# Nanobody mutations against an OmpH family outer membrane protein

The target, an OmpH family outer membrane protein from Gammaproteobacteria: MKKMMILVAMWLLASSSVWAQSQPVIGIINLEQALFNTDAARALEENTRSQFRTDEERLERLNGELREIIERAQRDESIMSEDELRQLNSDAEEKQVQMQVIAERLQNAWNQRQQQFIESQRQFLGQAIEAVVQEGSYDIVLNAEAVAYFNNSFDITALVTAKLNELAR

The starting nanobody, numbered sequentially along its chain: QVQLVESGGGLVQAGGSLRLSCVVSGSLFVYFMMGWYRQAPGKQRELVAAIFIDGRTKYVDSVKGRFTISKDNAKKTVYLQMNSLKPEDTADYFCNLRLFVTEDEQVWGQGTQVTVSS

Modelled complex:
Amino acid sequence: MKKMMILVAMWLLASSSVWAQSQPVIGIINLEQALFNTDAARALEENTRSQFRTDEERLERLNGELREIIERAQRDESIMSEDELRQLNSDAEEKQVQMQVIAERLQNAWNQRQQQFIESQRQFLGQAIEAVVQEGSYDIVLNAEAVAYFNNSFDITALVTAKLNELAR
Amino acid sequence: QVQLVESGGGLVQAGGSLRLSCVVSGSLFVYFMMGWYRQAPGKQRELVAAIFIDGRTKYVDSVKGRFTISKDNAKKTVYLQMNSLKPEDTADYFCNLRLFVTEDEQVWGQGTQVTVSS
């Protein structure tokens, strides 16, 4: 009786250790979202928007002027000379060329700033992910782009953003 | 109102050539970009070649070295010279005009069929 009760108790203790095995802790991260939701990314966007404001205003003005030229030509074509229409077409072409130069400059500058930002944050991103993994005891972290579906409870993107902001101070 | 009229499509043997034309009707000949798109049966419409108001050109990789886009301002016409045609080039070809950089206003032609036989 006492020896059998001791063997049963040892068997129950061994069984309880098998039942205590945890499921893997999985995190899902959107890396781009984690980076571009940071305070540093917001500061970059604000600085970039301030620098581009003059060029964006010039684009809007040129667009309005071009639209007026086109509307005038459509309305008044029948009473205009060939030379007058040629001059309107030349004026419209000049505005289109100016708009193209400005738009290309804005796109190139934005692309360059985004590349420089991503590169500047690469080391911090690695450190932030490692810190979140340690704090949450994650066994694996997957890129959201590689996952067809996940429950929001797996999403660690905001945690990594918060850690990135801490590291930048 | 701007209208686009394509011509120059047809049936041609592989290795042959065609020249597509797109005439722009309207008071002015002004655009940010004009281009040729193509659509094969059961596929999405794709850009083939583009020309910008400043004369720069762009091509999809599959036609580089074989196709040339050009313009004639006096005739208000954009051309697509298609050389070394392949059966894979068989599609409806559409002229497109994009008037503004910052707006999604586009004008499409009715299209012209190009068929390349082997």
């Amino acid at each position: 009786m006492k020896k059998m009760m001791i063997l049963v108790a040892m068997w129950l203790l061994a069984s309880s250790s098998v039942w205590a095995q945890s499921q893997p802790v999985i995190g899902i991260i959107n890396l781009e979202q984690a980076l571009f939701n940071t305070d540093a990314a917001r500061a970059l966007e604000e600085n970039t928007r301030s620098q581009f404001r003059t060029d964006e205003e010039r684009l809007e003005r040129l667009n309005g002027e071009l639209r007026e030229i086109i509307e005038r030509a459509q309305r008044d074509e029948s009473i205009m000379s060939e030379d007058e229409l040629r001059q309107l077409n030349s004026d419209a072409e000049e505005k289109q060329v100016q708009m193209q130069v400005i738009a290309e400059r804005l796109q190139n500058a934005w692309n360059q700033r985004q590349q420089q930002f991503i590169e500047s944050q690469r080391q911090f991103l690695g450190q932030a992910i490692e810190a979140v993994v340690q704090e949450g005891s994650y066994d694996i972290v997957l890129n959201a782009e590689a996952v067809a579906y996940f429950n929001n409870s797996f999403d660690i993107t905001a945690l990594v953003t918060a850690k990135l902001n801490e590291l930048a101070r | 109102q701007v209208q686009l009229v394509e011509s120059g499509g047809g049936l041609v043997q592989a290795g042959g050539s065609l020249r597509l034309s797109c005439v722009v009707s309207g008071s002015l000949f002004v655009y940010f970009m004009m281009g040729w798109y193509r659509q094969a049966p059961g596929k999405q419409r794709e850009l083939v070649a583009a020309i910008f108001i400043d004369g720069r050109t762009k091509y999809v990789d599959s036609v580089k070295g074989r196709f040339t886009i050009s313009k004639d301002n006096a005739k208000k016409t954009v051309y697509l010279q298609m050389n070394s045609l392949k059966p894979e080039d068989t599609a409806d070809y559409f002229c497109n005009l994009r008037l503004f950089v910052t707006e999604d206003e586009q004008v499409w032609g009715q299209g012209t069929q190009v068929t390349v036989s082997s």

All structures and outcomes here are computed predictions, and none has been measured.

## Round 1: Asp54Arg + Thr102Asp

The binder's Asp54, in CDR2, hydrogen-bonds to target Gln100, while Thr102 in CDR3 only grazes target Leu59 and Asn63. The variant ranks better and becomes the parent sequence, the design on which later mutations are made.

Arg54 lies against target Val97, Gln100 and Val101 and forms a salt bridge with Glu104, whereas Asp102 makes no lasting contact. Arginine's long stem and positive tip plausibly suit a greasy patch beside an acid, though neither mutation is tested alone.

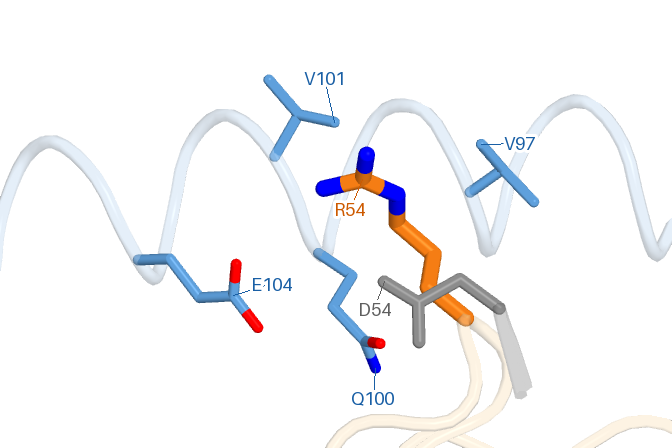
Asp54Arg near target Val97, Gln100, Val101 and Glu104, with the old side chain gray, the new one orange and target residues blue. These views use one predicted model apiece and draw its polar contacts as dashes; the description keeps to bonds found in a majority of the models.

## Round 2: Tyr31Gly + Met33Glu + Ile53Val + Gln106Gly

Ile53 in CDR2 rests on target Gln96 and Val97. Tyr31 in CDR1 brushes Gln96, and the binder's Met33 and Gln106 have no steady partner. Predicted affinity rises, and all four mutations are kept.

Val53 touches target Glu93 and Gln100 as well as Gln96 and Val97, and the backbone of binder Val30 gains a hydrogen bond to Gln96. The other new residues hardly engage the target. Smaller side chains may let the loops settle closer to the helix.

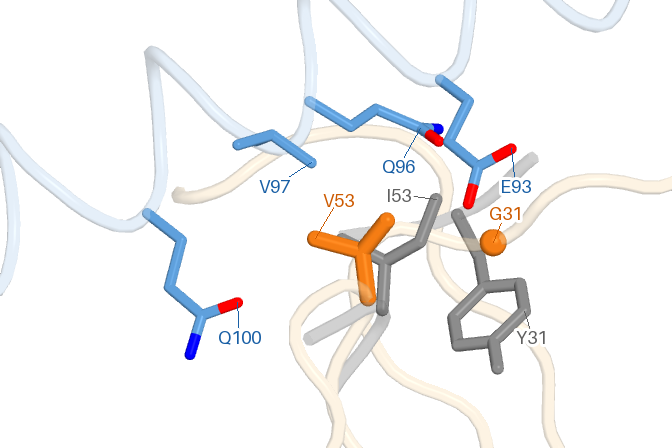
Ile53Val and Tyr31Gly with target Glu93, Gln96, Val97 and Gln100.

## Round 3: Ser27Ile + Leu28Phe + Phe52Lys + Arg54Asn

In CDR1, Ser27 meets target Glu77 and Asn89, and Leu28 sits against Ile69, Ile70, Ala73 and Asn89. In CDR2, Phe52 and Arg54 both touch target Gln100. This variant scores far below the parent sequence and is dropped.

No reliable pose emerges, so its contacts are unknown. Crowding in CDR1 and the loss of arginine's reach are both possible causes.

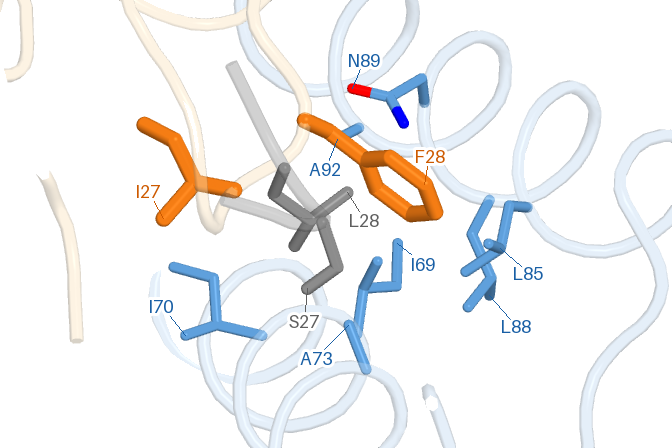
Leu28Phe and Ser27Ile, laid onto the earlier design's pose, near target Ile69, Ile70, Ala73, Leu85 and Asn89.

## Round 4: Phe32Ile + Leu99Tyr

Phe32 in CDR1 contacts target Gln96, Met99 and Gln100. Leu99 in CDR3 leans on target Ile70 and hydrogen-bonds to Gln96 through its backbone. The result is a better predicted binder and the new parent sequence.

Ile32 and Tyr99 keep their predecessors' partners. Binder Val101 picks up target Ala103, while Leu28 and Phe100 lose some packing. These shifts do not clearly explain the gain.

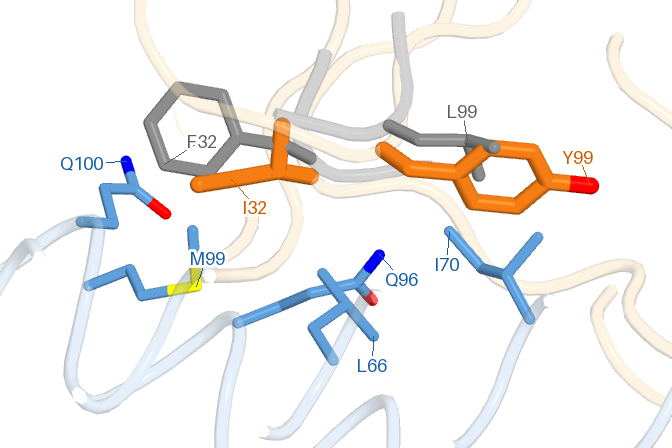
Phe32Ile and Leu99Tyr with target Leu66, Ile70, Gln96, Met99 and Gln100.

## Round 5: Ile32Tyr + Arg54Tyr

Ile32 touches target Gln96, Met99 and Gln100, and Arg54 stretches from target Val97 to its salt bridge with Glu104. Predicted affinity falls sharply, and the parent sequence stays.

The variant cannot be placed with confidence. Tyr54 has no positive charge to offer Glu104, which may matter. Ring size alone is a weak explanation at binder position 32, where phenylalanine fitted earlier.

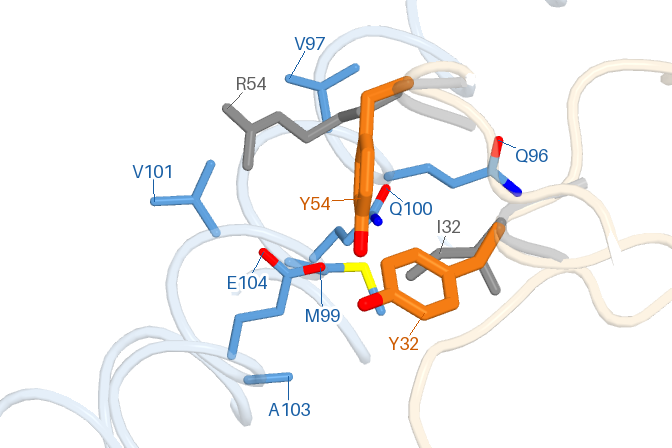
Arg54Tyr and Ile32Tyr, laid onto the earlier design's pose, near target Gln96, Val97, Met99, Gln100 and Glu104.

## Round 6: Ser27Tyr + Leu28Tyr + Phe52Val + Arg54Lys

Ser27 lies among target Ala73, Glu77 and Asn89, and Leu28 meets Ile70 and Asn89. Phe52 and Arg54 share target Gln100. The combination ranks far worse and is discarded.

Its pose is uncertain. As in round 3, both binder positions 27 and 28 grow, suggesting limited room there, but both rounds also remove Phe52 and Arg54.

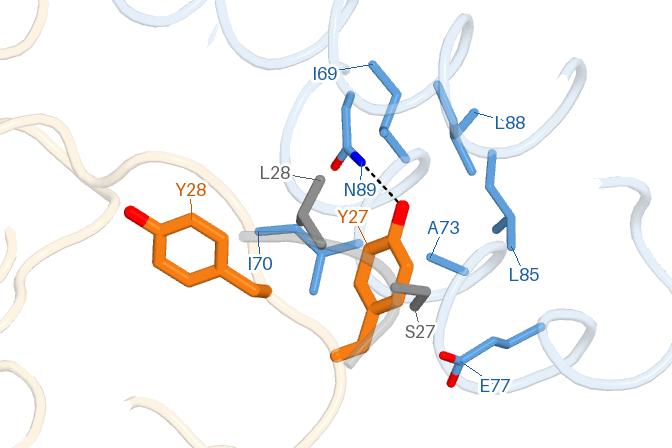
Ser27Tyr and Leu28Tyr near target Ile69, Ile70, Ala73, Glu77, Leu85 and Asn89.

## Round 7: Val30Tyr + Arg54Tyr

Val30 in CDR1 touches target Asn89 and Glu93, with a backbone hydrogen bond to Gln96, and Arg54 still pairs with Glu104. These mutations are expected to hurt badly and are not kept.

There is no dependable pose to inspect. Tyr54 is shared with round 5, which makes it a suspect, although a ring at binder position 30 could also crowd the helix.

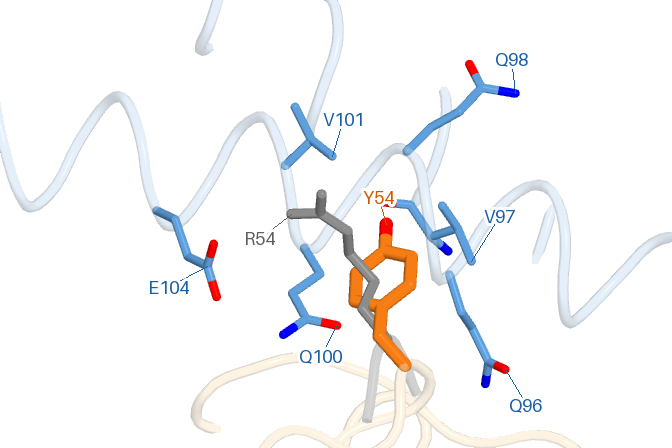
Arg54Tyr, laid onto the earlier design's pose, near target Val97, Gln100, Val101 and Glu104.

## Round 8: Leu28Ala + Ile32Phe + Arg54Ser + Arg56Ile

Leu28 contacts target Ile70 and Asn89, and Ile32 contacts Gln96, Met99 and Gln100. The CDR2 residues Arg54 and Arg56 both form salt bridges with target Glu104. The variant is a much poorer predicted binder and is set aside.

No clear binding arrangement is found. Ala28 offers less hydrophobic surface, and neither Ser54 nor Ile56 can pair with an acid, so several losses may add up.

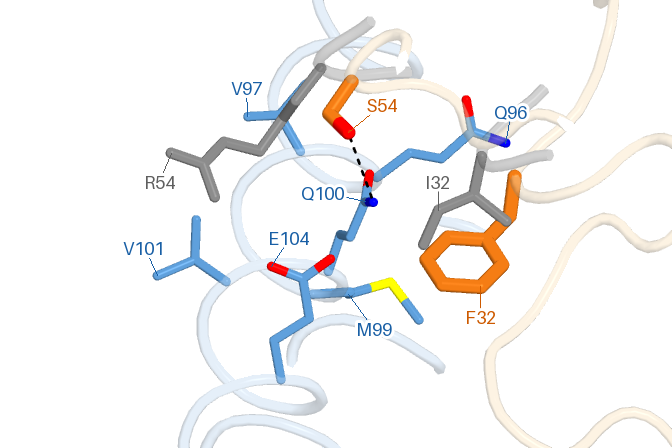
Arg54Ser and Ile32Phe near target Gln96, Val97, Met99, Gln100 and Glu104.

## Round 9: Val53Arg + Val101Trp

Val53 nestles against target Glu93, Gln96, Val97 and Gln100, while the binder's Val101, in CDR3, rests on target Met99 and Ala103. The pair scores far below the parent sequence, which stands.

The pose is again unresolved. Both mutations put a large side chain where a compact one lay against the helix, so poor fit is a reasonable guess.

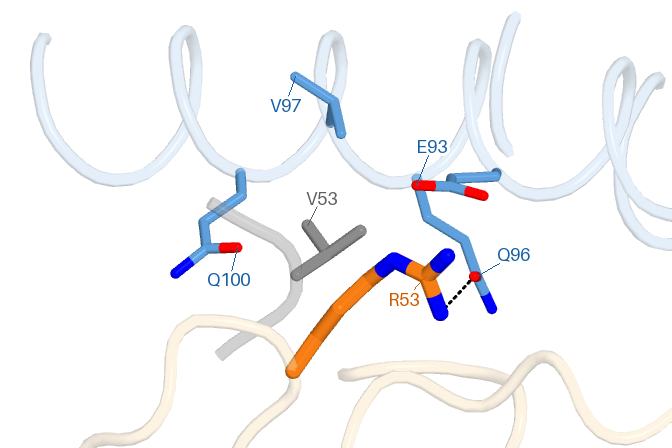
Val53Arg with target Glu93, Gln96, Val97 and Gln100.

## Round 10: Ser27Thr + Phe29Tyr + Val30Leu + Arg54Lys

Ser27, Phe29 and Val30 of CDR1 all touch target Asn89, and Arg54 spans target Val97 to Glu104. The variant ranks about level with the parent sequence and does not replace it.

Thr27 adds contact with target Leu85, and Tyr29 preserves the backbone bond to Asn89. Binder Leu28 packs more widely, but Leu30 lacks the bond to Gln96. Lys54 keeps arginine's packing without the salt bridge, so that bridge appears dispensable here. These conservative swaps may trade small gains for small losses, and Lys54 alone is unlikely to explain round 6.

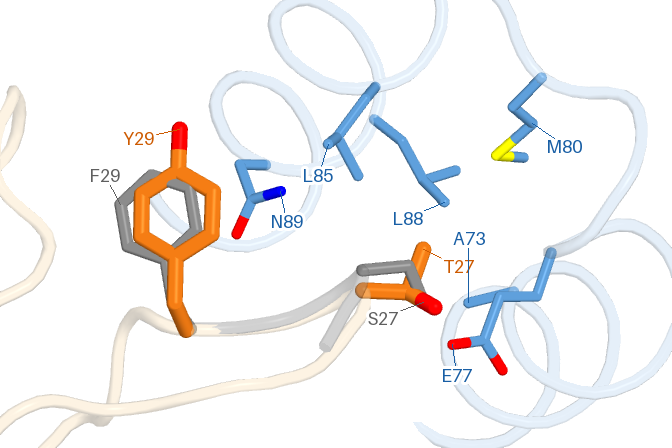
Ser27Thr and Phe29Tyr near target Ala73, Glu77, Leu85 and Asn89.

## Round 11: Ser27Arg + Phe29His + Arg54Thr + Phe100Pro

Ser27 and Phe29 hydrogen-bond to target Asn89 through their backbones, and Arg54 lies along target Val97, Gln100 and Val101. Phe100 in CDR3 covers target Asn63, Leu66, Arg67 and Ile70. Predicted affinity drops steeply, and nothing is carried forward.

Without a trustworthy pose, the cause is open. Proline probably cannot cover the same surface as phenylalanine and restricts the backbone, while binder position 27 grows and position 54 shrinks.

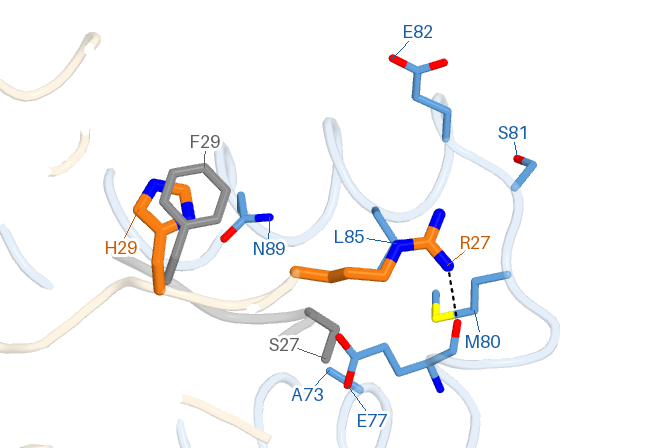
Ser27Arg and Phe29His near target Ala73, Glu77, Met80, Leu85 and Asn89.

## Round 12: Ser27Asp + Val101Ala

Ser27 sits against target Glu77 and hydrogen-bonds to the backbone of Ala73. Binder Val101 touches target Met99 and Ala103. The design ranks far worse and is rejected.

Asp27 loses the Ala73 bond and brings its negative charge close to Glu77, while Ala101 has no steady contact. Charge repulsion and lost hydrophobic packing probably both contribute.

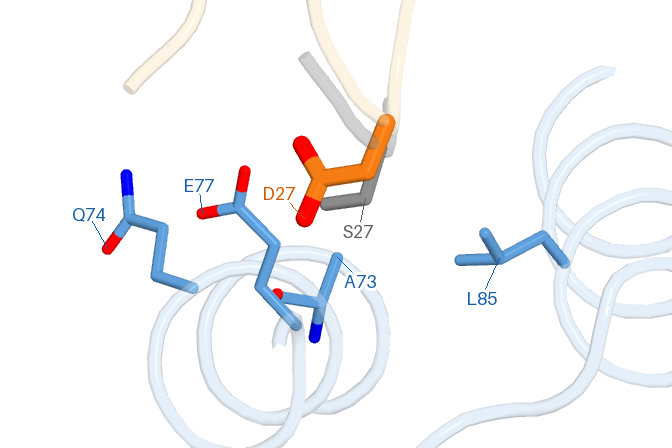
Ser27Asp with target Ala73, Gln74, Glu77 and Leu85.

## Round 13: Tyr99Leu + Phe100Arg

In CDR3, Tyr99 contacts target Ile70 and Gln96, and Phe100 spreads over Asn63, Leu66, Arg67 and Ile70. The changes are expected to hurt considerably, so the parent sequence is retained.

Leu99 keeps the same partners, as it did in earlier designs. Arg100 still reaches target Leu66 and Ile70 but places a positive charge beside Arg67. That repulsion is the likelier cause, although undoing part of round 4 may also cost something.

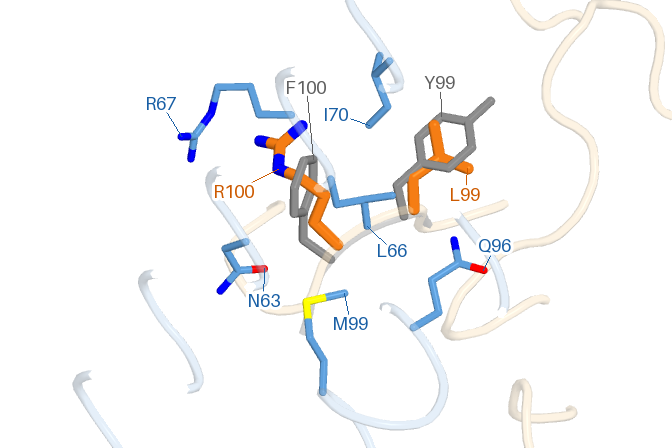
Phe100Arg and Tyr99Leu near target Asn63, Leu66, Arg67, Ile70 and Gln96.

## Round 14: Gly26Val + Phe29Met + Arg56Ile + Glu103Pro

In CDR1, Gly26 skims target Glu77 and Phe29 contacts Asn89. Arg56 forms a salt bridge with target Glu104, and Glu103 in CDR3 has no steady partner. The variant scores above the parent sequence and takes its place.

Val26 packs against target Gln74, Met29 keeps the backbone bond to Asn89, and Ile56 and Pro103 make no lasting contact. Binder Leu28 and Val30 gain target Ile69 and Ala92, respectively, while Ile32 loses Met99 and Gln100. A better seating of CDR1 may outweigh the lost salt bridge.

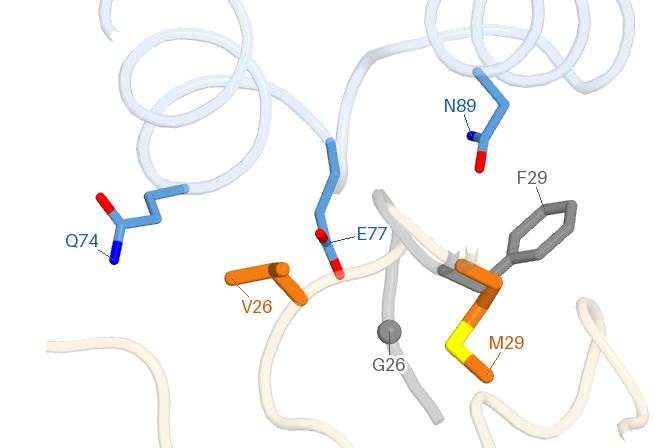
Gly26Val and Phe29Met with target Gln74, Glu77 and Asn89.

## Round 15: Val53His + Phe100Leu

Val53 now touches target Val97, and Phe100 still covers Asn63, Leu66, Arg67 and Ile70. This is a far poorer predicted binder, and it is not adopted.

Its placement is unreliable. Histidine may be too bulky or polar for the Val97 contact, and leucine may fill less of the surface under the phenylalanine ring.

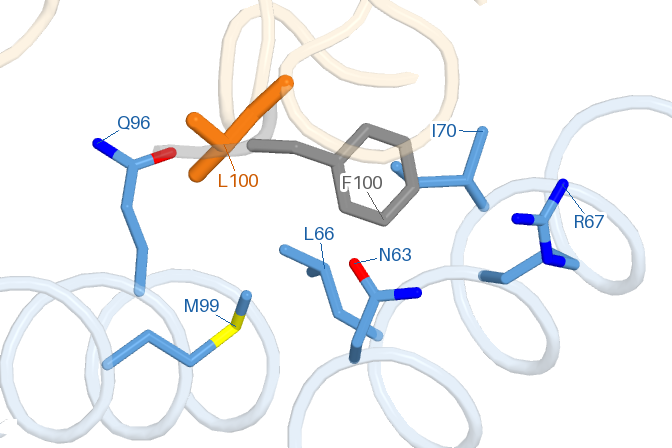
Phe100Leu near target Asn63, Leu66, Arg67 and Ile70.

## Round 16: Gly31Pro + Ile32Leu

The backbone of Gly31 hydrogen-bonds to target Gln96, and Ile32 packs against the same residue. Predicted affinity falls a long way, leaving the parent sequence unchanged.

Pro31 scarcely reaches Gln96, and Leu32 meets target Gln100 instead. Binder Val26 loses Gln74, and Ser27 exchanges its backbone bonds for other contacts. Proline lacks a backbone NH and allows few conformations, so it may reshape CDR1.

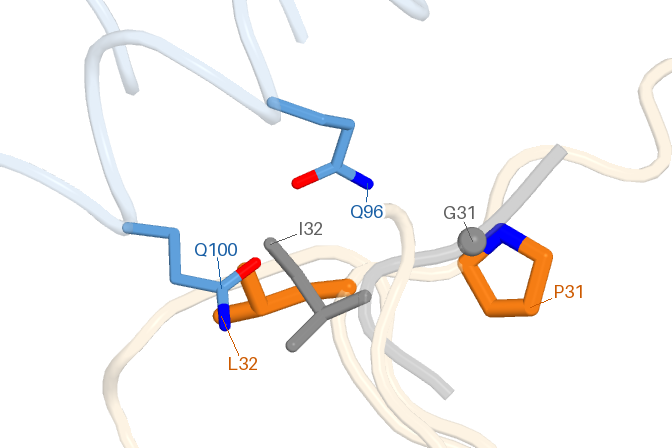
Ile32Leu and Gly31Pro with target Gln96 and Gln100.

## Round 17: Ser27Asn + Gly55Arg

Ser27 makes backbone hydrogen bonds to target Glu77 and Asn89, and Gly55 in CDR2 only brushes Glu93. The variant ranks far worse and is dropped.

No convincing pose is available to explain this. Asparagine may fit poorly where serine sat, or the CDR2 turn may need glycine's flexibility.

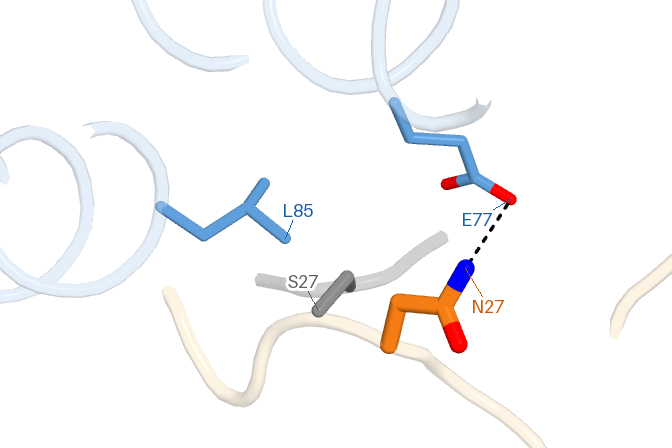
Ser27Asn with target Glu77 and Leu85.

## The final design

The best design carries the mutations of rounds 1, 2, 4 and 14: QVQLVESGGGLVQAGGSLRLSCVVSVSLMVGIEMGWYRQAPGKQRELVAAIFVRGITKYVDSVKGRFTISKDNAKKTVYLQMNSLKPEDTADYFCNLRYFVDPDEGVWGQGTQVTVSS

It ranks far better than the start, and its predicted interface is moderately confident. In this model, binder Arg54 packs on target Val97 and bonds to Glu93 through its backbone, with no salt bridge to Glu104. Binder Lys76, in the framework, pairs with target Glu77, and binder Glu105 with target Arg67.

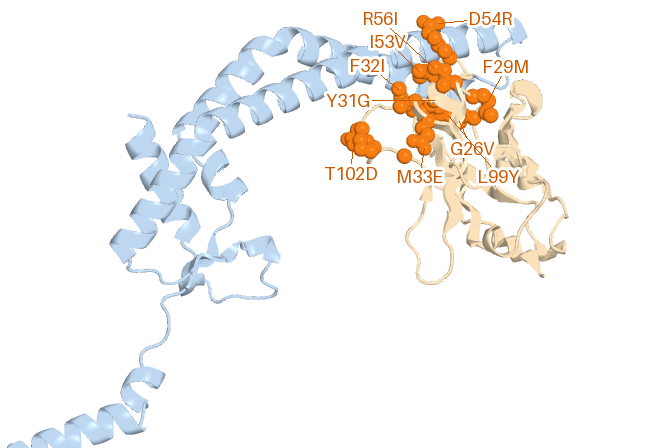
The final complex, with the target pale blue, the binder pale orange and side chains that differ from the start as orange spheres.

## What this target wants from a binder

The predictions favor hydrophobic side chains fitted against the target's helices, supported by backbone hydrogen bonds to Glu77, Asn89 and Gln96. Every round combines mutations, so preferences at single positions remain inferences.

In CDR1, the models favor Val26 against target Gln74, a small uncharged serine or threonine at 27, and Leu28 on Ile69 and Ile70. Position 29 bonds through its backbone and accepts phenylalanine, tyrosine or methionine. The best design continues with an aliphatic Val30, then Gly31 and Ile32 beside target Gln96.

In CDR2, they favor compact Val53 and a long arginine or lysine at 54 against target Val97, while salt bridges to Glu104 appear optional. In CDR3, they favor Tyr99 on target Ile70, aromatic Phe100 over Leu66 and Ile70, and Val101 on target Met99 and Ala103.

The predictions argue against an acid beside target Glu77 or a base beside Arg67. They also disfavor variants with bulky residues at binder positions 27, 28 and 53, proline at 31 or 100, or a much larger or smaller side chain at 101.